Designing a small helical binder for MYB transcription factor 28

A methionine lies midway along a helix of MYB transcription factor 28, a protein from rosid plants, with oily side chains around it and polar ones toward either end. This surface is the target for a 63-residue minibinder.

The target sequence is: MSRKPCCVGEGLKKGAWTTEEDKKLISYIHEHGEGGWRDIPQKAGLKRCGKSCRLRWTNYLKPEIKRGEFSSEEEQIIIMLHASRGNKWSVIARHLPRRTDNEIKNYWNTHLKKRLIEQGTDPVTHKPLASNTNPSYCT

The starting binder is: QFSARTIALMRKILESFIENGEDEEALEKILEFIRREAKKYGSKALEELLRELKEMFEAYLAQ

Folding the sequences together gives this model.
Amino acid sequence: MSRKPCCVGEGLKKGAWTTEEDKKLISYIHEHGEGGWRDIPQKAGLKRCGKSCRLRWTNYLKPEIKRGEFSSEEEQIIIMLHASRGNKWSVIARHLPRRTDNEIKNYWNTHLKKRLIEQGTDPVTHKPLASNTNPSYCT
Amino acid sequence: QFSARTIALMRKILESFIENGEDEEALEKILEFIRREAKKYGSKALEELLRELKEMFEAYLAQ
């Protein structure tokens, strides 16, 4: 549900931020950093005032992103369950209440597979790779 | 390296697998994973977990 710019009078009108608006703000800040809040609506393509953008980021998006980072415990559980279930992401997600199957799948494909290979483990079989059977010393 | 917190989570998940009658092949793959990790890191905590889970699975089968 999109909303018109909401800086009117003595306070912001309440209006739910959409997923699309959140993505625009997050993408902009990821690339350019925090700050310059007056100019962010125009530069990020948002129909919100700078104050609304700052409040949304500071009070909701930034804390949510920090909470969304995978912990080492979550990573280890994902690796164990993948060794048993393979790419059955919905089954794995049942054991990670903070995570969706899509989040786990994406994290596996972008981070965990590469890490396992670097540590000498085949990410499909979960057995040592033929060319390197020594454990990693970076843990 | 597996923290005590991680091992507790692993135990809880695997207890649920055994009690719910999860597919024997899936359970054996997890036990083999734990065996390899225990050997890889020399972890007595994982060896203890493995022994406990094998005893639990055998007790479940005896019902």

However believable they seem, all structures and binding outcomes here are computed, and none is measured.

At the start, the binder's first helix lays Met10, Ile13 and Phe17 across the target's Ile77, Met80, Leu81 and His95, while its second helix reaches Met80 with Ile30 and Phe33. Each round makes one or more swaps in the parent, the best design so far.

What does I13K do in the binder's first helix? It is predicted to weaken binding greatly. Ile13 rests against the target's Ile77 and His95, whereas the lysine variant cannot be placed reliably on the target. The likely reason is the cost of burying a charge among hydrophobic side chains. The parent stays.

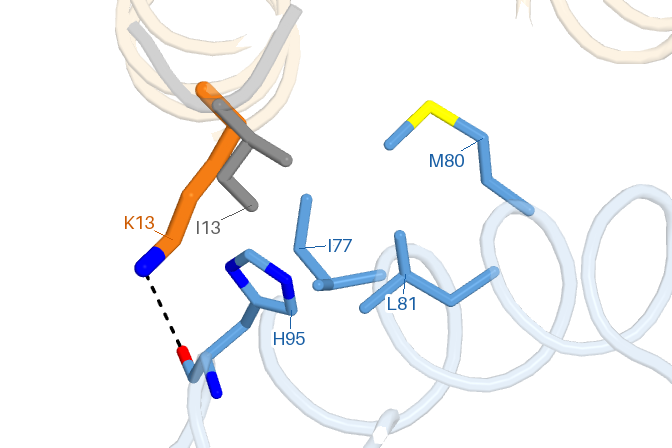
The I13K site, with the old side chain in gray, the new one in orange, and the target's Ile77, Met80, Leu81 and His95 in blue. Here and below, any dashes link polar atoms that lie close in one sampled model; the description keeps to bonds found in a majority of the models.

How does T6N in the first helix fare alongside E22W in the following loop? Computed binding goes down, and both are dropped. The parent's Thr6 touches and hydrogen-bonds to the target's Gln76, and its Glu22 forms a salt bridge with the target's Arg85. Tryptophan cannot supply that charge, but with paired swaps and no trustworthy model of the complex, the blame cannot be assigned.

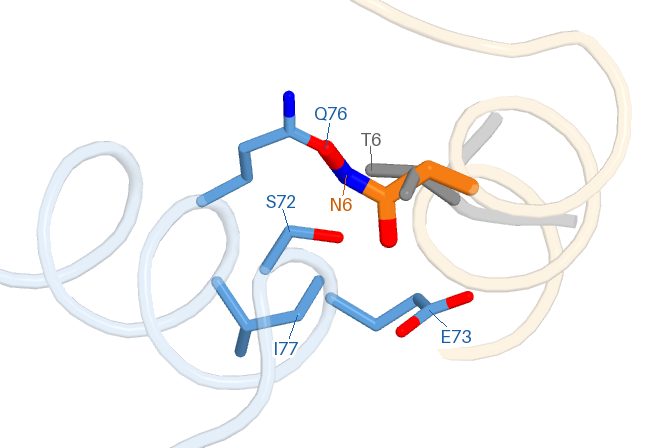
T6N beside the target's Ser72, Glu73, Gln76 and Ile77.

What about Q1R at the binder's tip with F33K in its second helix? The pair ranks far lower and is discarded. Gln1 makes a backbone hydrogen bond to the target's Gln76, and Phe33 covers the target's Ile79, Met80 and Ala83. The variant finds no dependable binding position. Trading a ring for a charge on that oily patch is a plausible cause, though Arg1 may contribute.

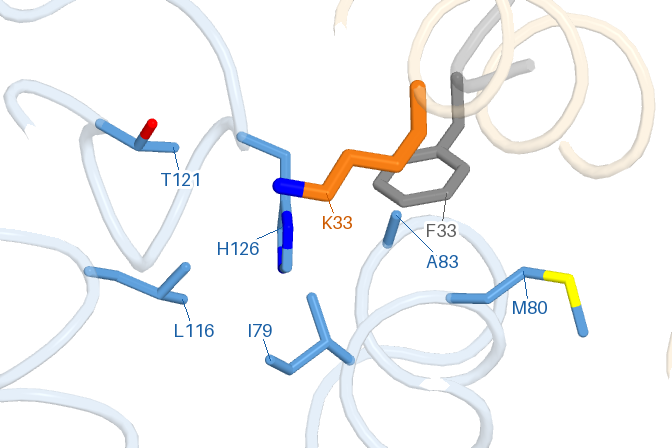
F33K among target residues including Ile79, Met80 and Ala83.

Does Q1E alone change anything? Computed binding holds about level, so the parent stays. Glu1 keeps the hydrogen bond to the target's Gln76, which uses the binder's backbone and so probably asks little of the side chain.

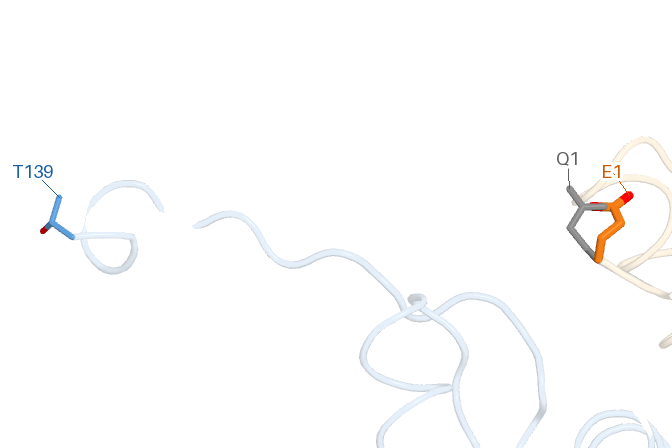
Q1E with the target's Thr139.

What happens next door with F2Y? This swap is predicted to strengthen binding, and it enters the parent. Both rings lie against the target's Gln76. Tyrosine's hydroxyl may suit this polar edge, but no new hydrogen bond appears to explain the gain.

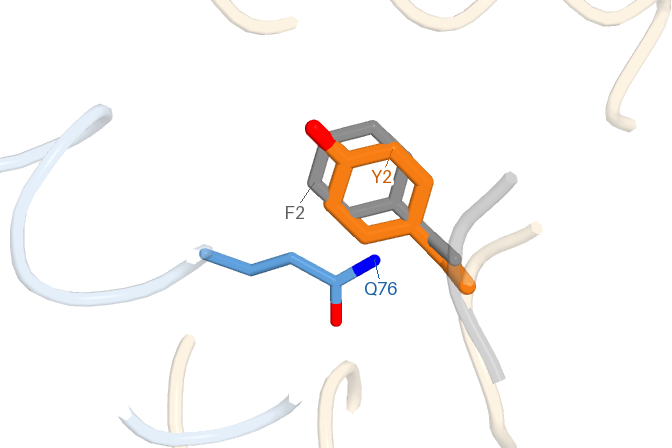
F2Y next to the target's Gln76.

How do Q1L and I13H work together? They are predicted to destabilize the complex severely, and neither is kept. The parent's Gln1 bonds to the target's Gln76 and its Ile13 meets the target's Ile77 and His95, but the variant's placement is uncertain. As with lysine, a polar side chain at position 13 is the natural suspect, although this round does not isolate it.

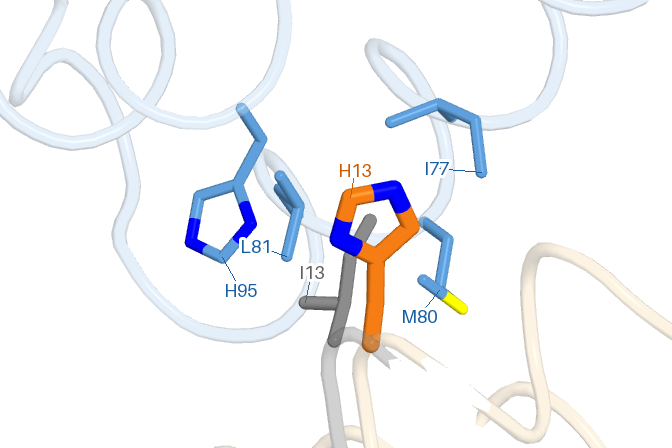
I13H facing the target's Ile77, Met80, Leu81 and His95.

What comes of T6L in the first helix plus R36Q in the second? The design is predicted to bind worse and is set aside. Leu6 touches the target's Glu73, Gln76 and Ile77 but cannot make threonine's hydrogen bond. Gln36 gives up arginine's bond to the backbone of the target's His126 and its contact with Lys127. The binder's Leu9 gains Ile77 as Met10 loses it, and Gln1 and Tyr2 let go of Gln76. The added oily contact seems not to repay these losses, whichever swap is responsible.

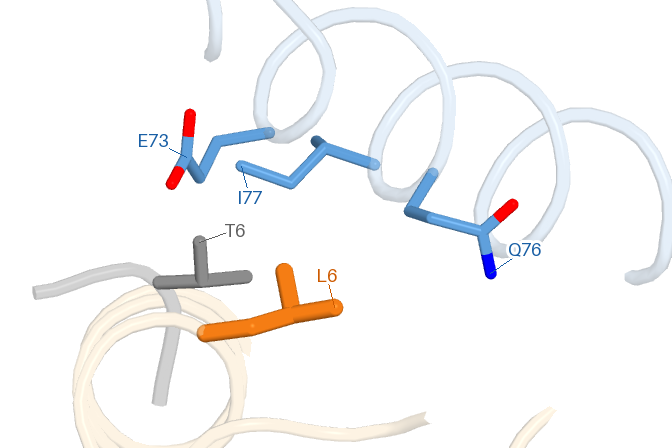
T6L against the target's Glu73, Gln76 and Ile77.

Where do S16A in the first helix and L27I in the second leave the design? It ranks higher, and both swaps carry forward. Neither position holds a lasting contact with the target, before or after. Elsewhere, the binder's Ile13 gains the target's Met80, while Met10 loses Ile77 and Phe17 loses Leu81. Alanine favors helices more than serine does, and isoleucine might adjust the binder's internal packing, so an indirect effect of either is possible.

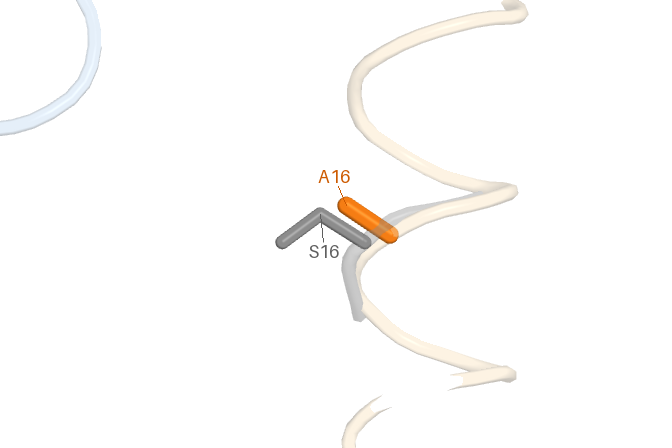
S16A, with no target residue near enough to be drawn.

What does Q1P do at the tip? Predicted binding is essentially unchanged, and Gln1 stays. Proline preserves the backbone hydrogen bond to the target's Gln76, again suggesting that this side chain matters little.

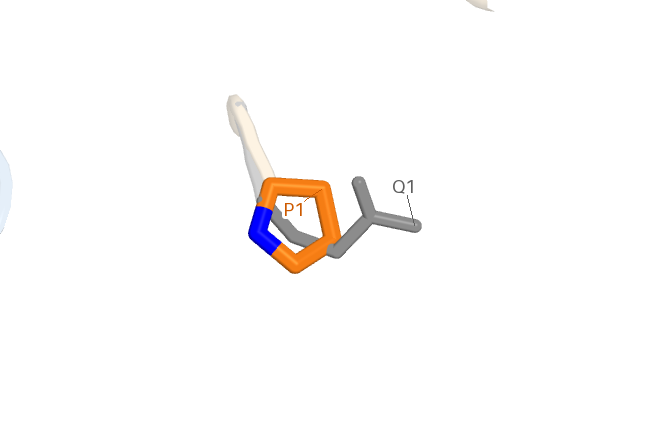
Q1P, with no target residue within drawing range.

How does E22M fare in the loop between the first two helices? It is predicted to weaken binding, so glutamate remains. Methionine still leans on the target's Arg85, but the salt bridge is gone. The binder's Leu14 takes over from Ile13 at the target's Met80, and Phe17 regains Leu81. Touching the arginine is apparently a poor substitute for pairing with its charge.

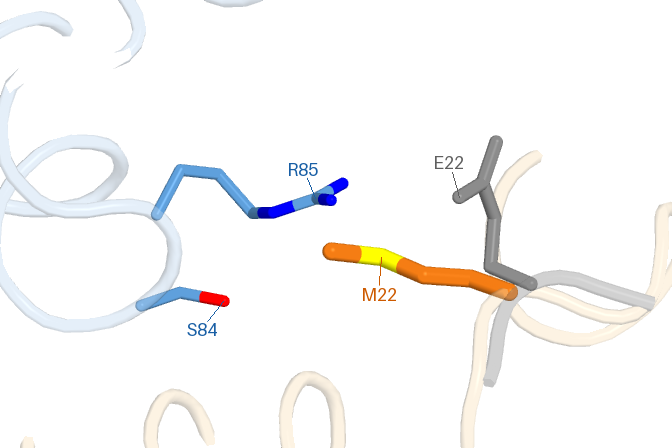
E22M near the target's Ser84 and Arg85.

What follows from Y2L together with K40H in the second helix? Computed binding goes down sharply, and the parent stands. Leu2 still meets the target's Gln76, but Gln1 loses its backbone bond there. Lys40 only grazes the target's Gln119 and Thr121, and His40 makes no lasting contact. These modest changes do not explain so large a drop or show which swap causes it.

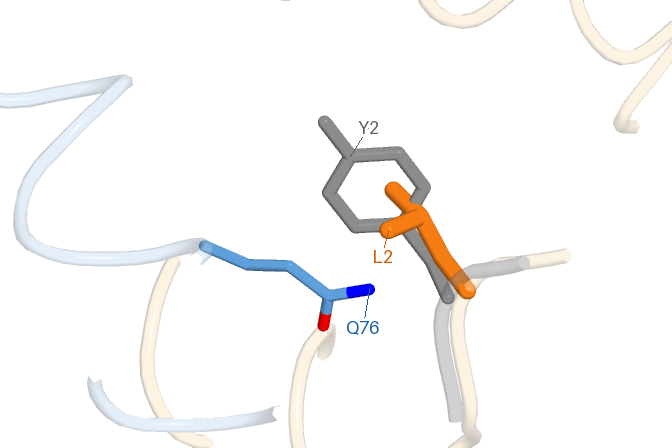
Y2L beside the target's Gln76.

Does K29R in the second helix make a difference? It ranks about level and is not adopted. Arginine keeps lysine's contact with the target's Ser84 and adds a hydrogen bond to that residue's backbone. Such a bond may gain little because it replaces bonds to water.

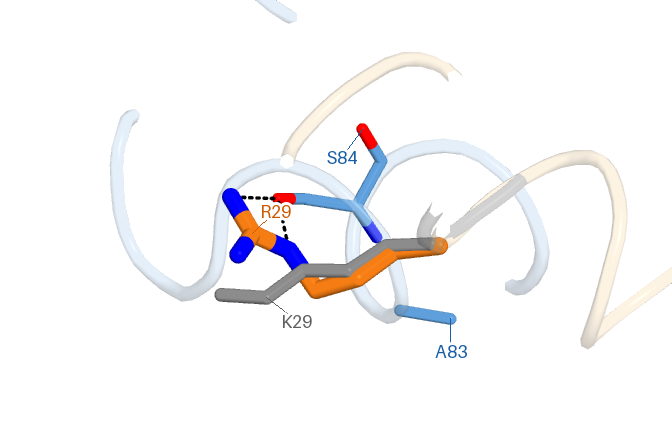
K29R with the target's Ala83 and Ser84.

What is the effect of Y2V? The variant is predicted to bind worse, so tyrosine stays. Valine hardly reaches the target's Gln76, where the ring rested, and Gln1 loses its bond to the same residue, although Phe17 regains the target's Leu81. A short, branched side chain may be unable to hold the binder's tip in place.

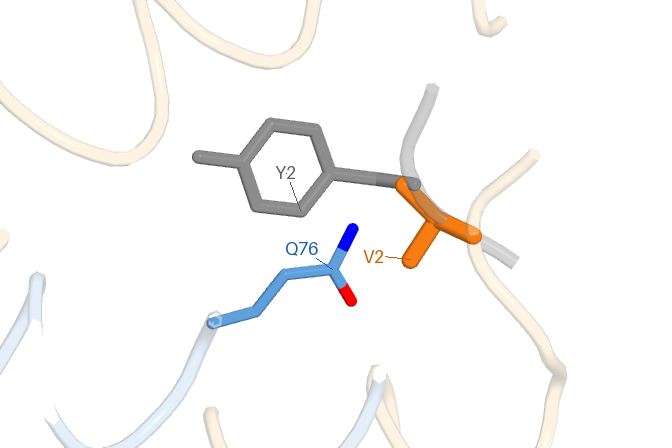
Y2V and the target's Gln76.

What if K29R is combined with R11K in the first helix? Computed binding scarcely moves, and the parent is retained. Neither side chain at position 11 engages the target steadily. Arg29 again adds its bond to the backbone of the target's Ser84, and Phe17 picks up Leu81, with no evident benefit.

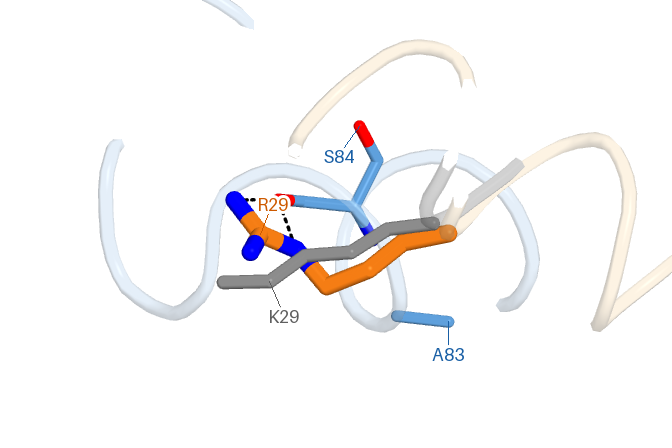
K29R, made here with R11K, beside the target's Ala83 and Ser84.

How does K40R compare with the parent? The complex is predicted to be about equally stable, so Lys40 stays. Arginine turns a glancing approach to the target's Gln119 and Thr121 into a hydrogen bond with Thr121. Pinning down a flexible side chain at the rim may cost as much as the bond returns.

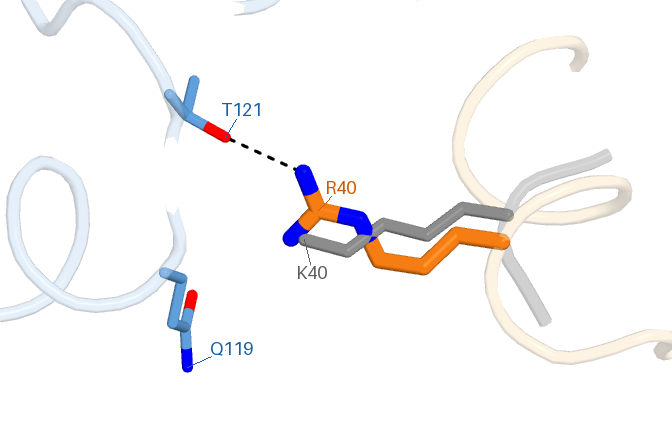
K40R near the target's Gln119 and Thr121.

And what does Y2S do? It is predicted to destabilize the complex and is dropped. Serine hydrogen-bonds to the target's Gln76, but the ring's packing disappears, as do the bonds from the binder's Gln1 and Thr6 to that glutamine. Taken with valine, this suggests that a large ring helps organize this end of the interface.

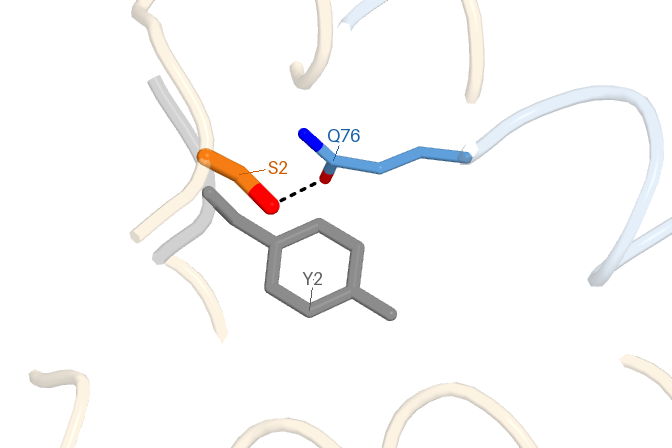
Y2S alongside the target's Gln76.

What happens with D23P, in the loop leading to the second helix? Computed binding goes up, and this design becomes the parent. Proline, like aspartate, only brushes the target's Arg85. However, the binder's Ile13 now reaches the target's Leu81, and Phe17 settles against Leu81 and Arg85. Proline restricts the backbone, so it may shape the loop in a way that seats the first helix more snugly.

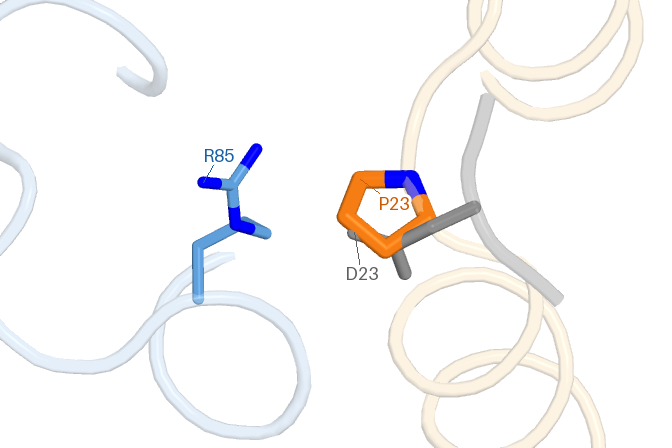
D23P near the target's Arg85.

How does K29R fare in this new parent? Predicted binding stays about the same, and lysine is kept. Arg29 retains the contact with the target's Ser84, bonds to its backbone and also touches Ala83, while the binder's Leu9 reaches the target's Glu73. Once again, extra contacts do not bring a higher rank.

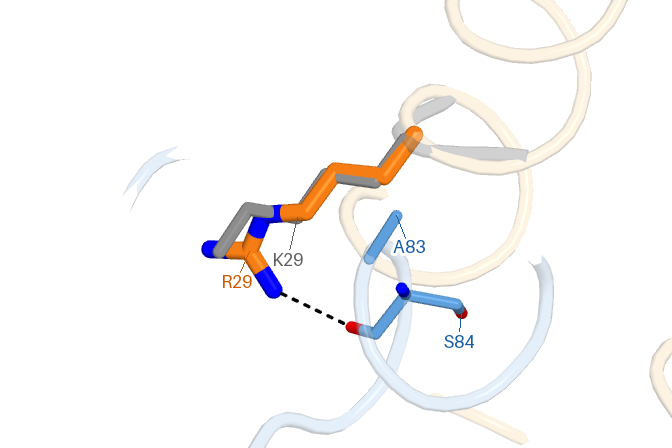
K29R in the Pro23 parent, with the target's Ala83 and Ser84.

The best design overall carries F2Y, S16A, D23P and L27I. It is predicted to bind far better than the start, and its interface is modelled with confidence.

Its sequence is: QYSARTIALMRKILEAFIENGEPEEAIEKILEFIRREAKKYGSKALEELLRELKEMFEAYLAQ

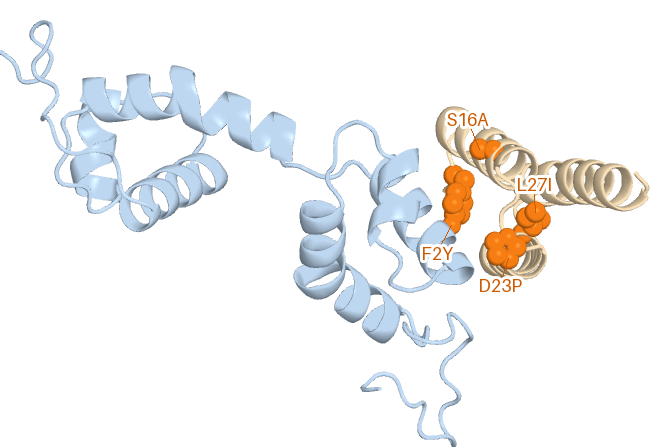
The whole final complex, with the target in pale blue, the binder in pale orange, and side chains that differ from the start as orange spheres.

For this target, the predictions favor a hydrophobic center. The binder's Leu9, Met10, Ile13 and Phe17 cover the target's Ile77, Met80, Leu81 and His95, while Ile30 and Phe33 close around Met80 from the second helix. At one end, the target's Gln76 is best served by a ring at binder position 2, preferably tyrosine, with Thr6 supplying a hydrogen bond. At the other, the predictions favor a negative charge at position 22, where glutamate pairs with the target's Arg85 and Arg94 in the final model. Pro23 and the combination of Ala16 and Ile27 appear to help indirectly.

The predictions argue against small side chains at binder position 2 and against removing the charge at 22. They also disfavor charged or polar residues at 13 and, on the evidence of a paired swap, probably at 33. Glutamate or proline at position 1 and extra hydrogen bonds from positions 29 and 40 are tolerated, but they add little to computed binding.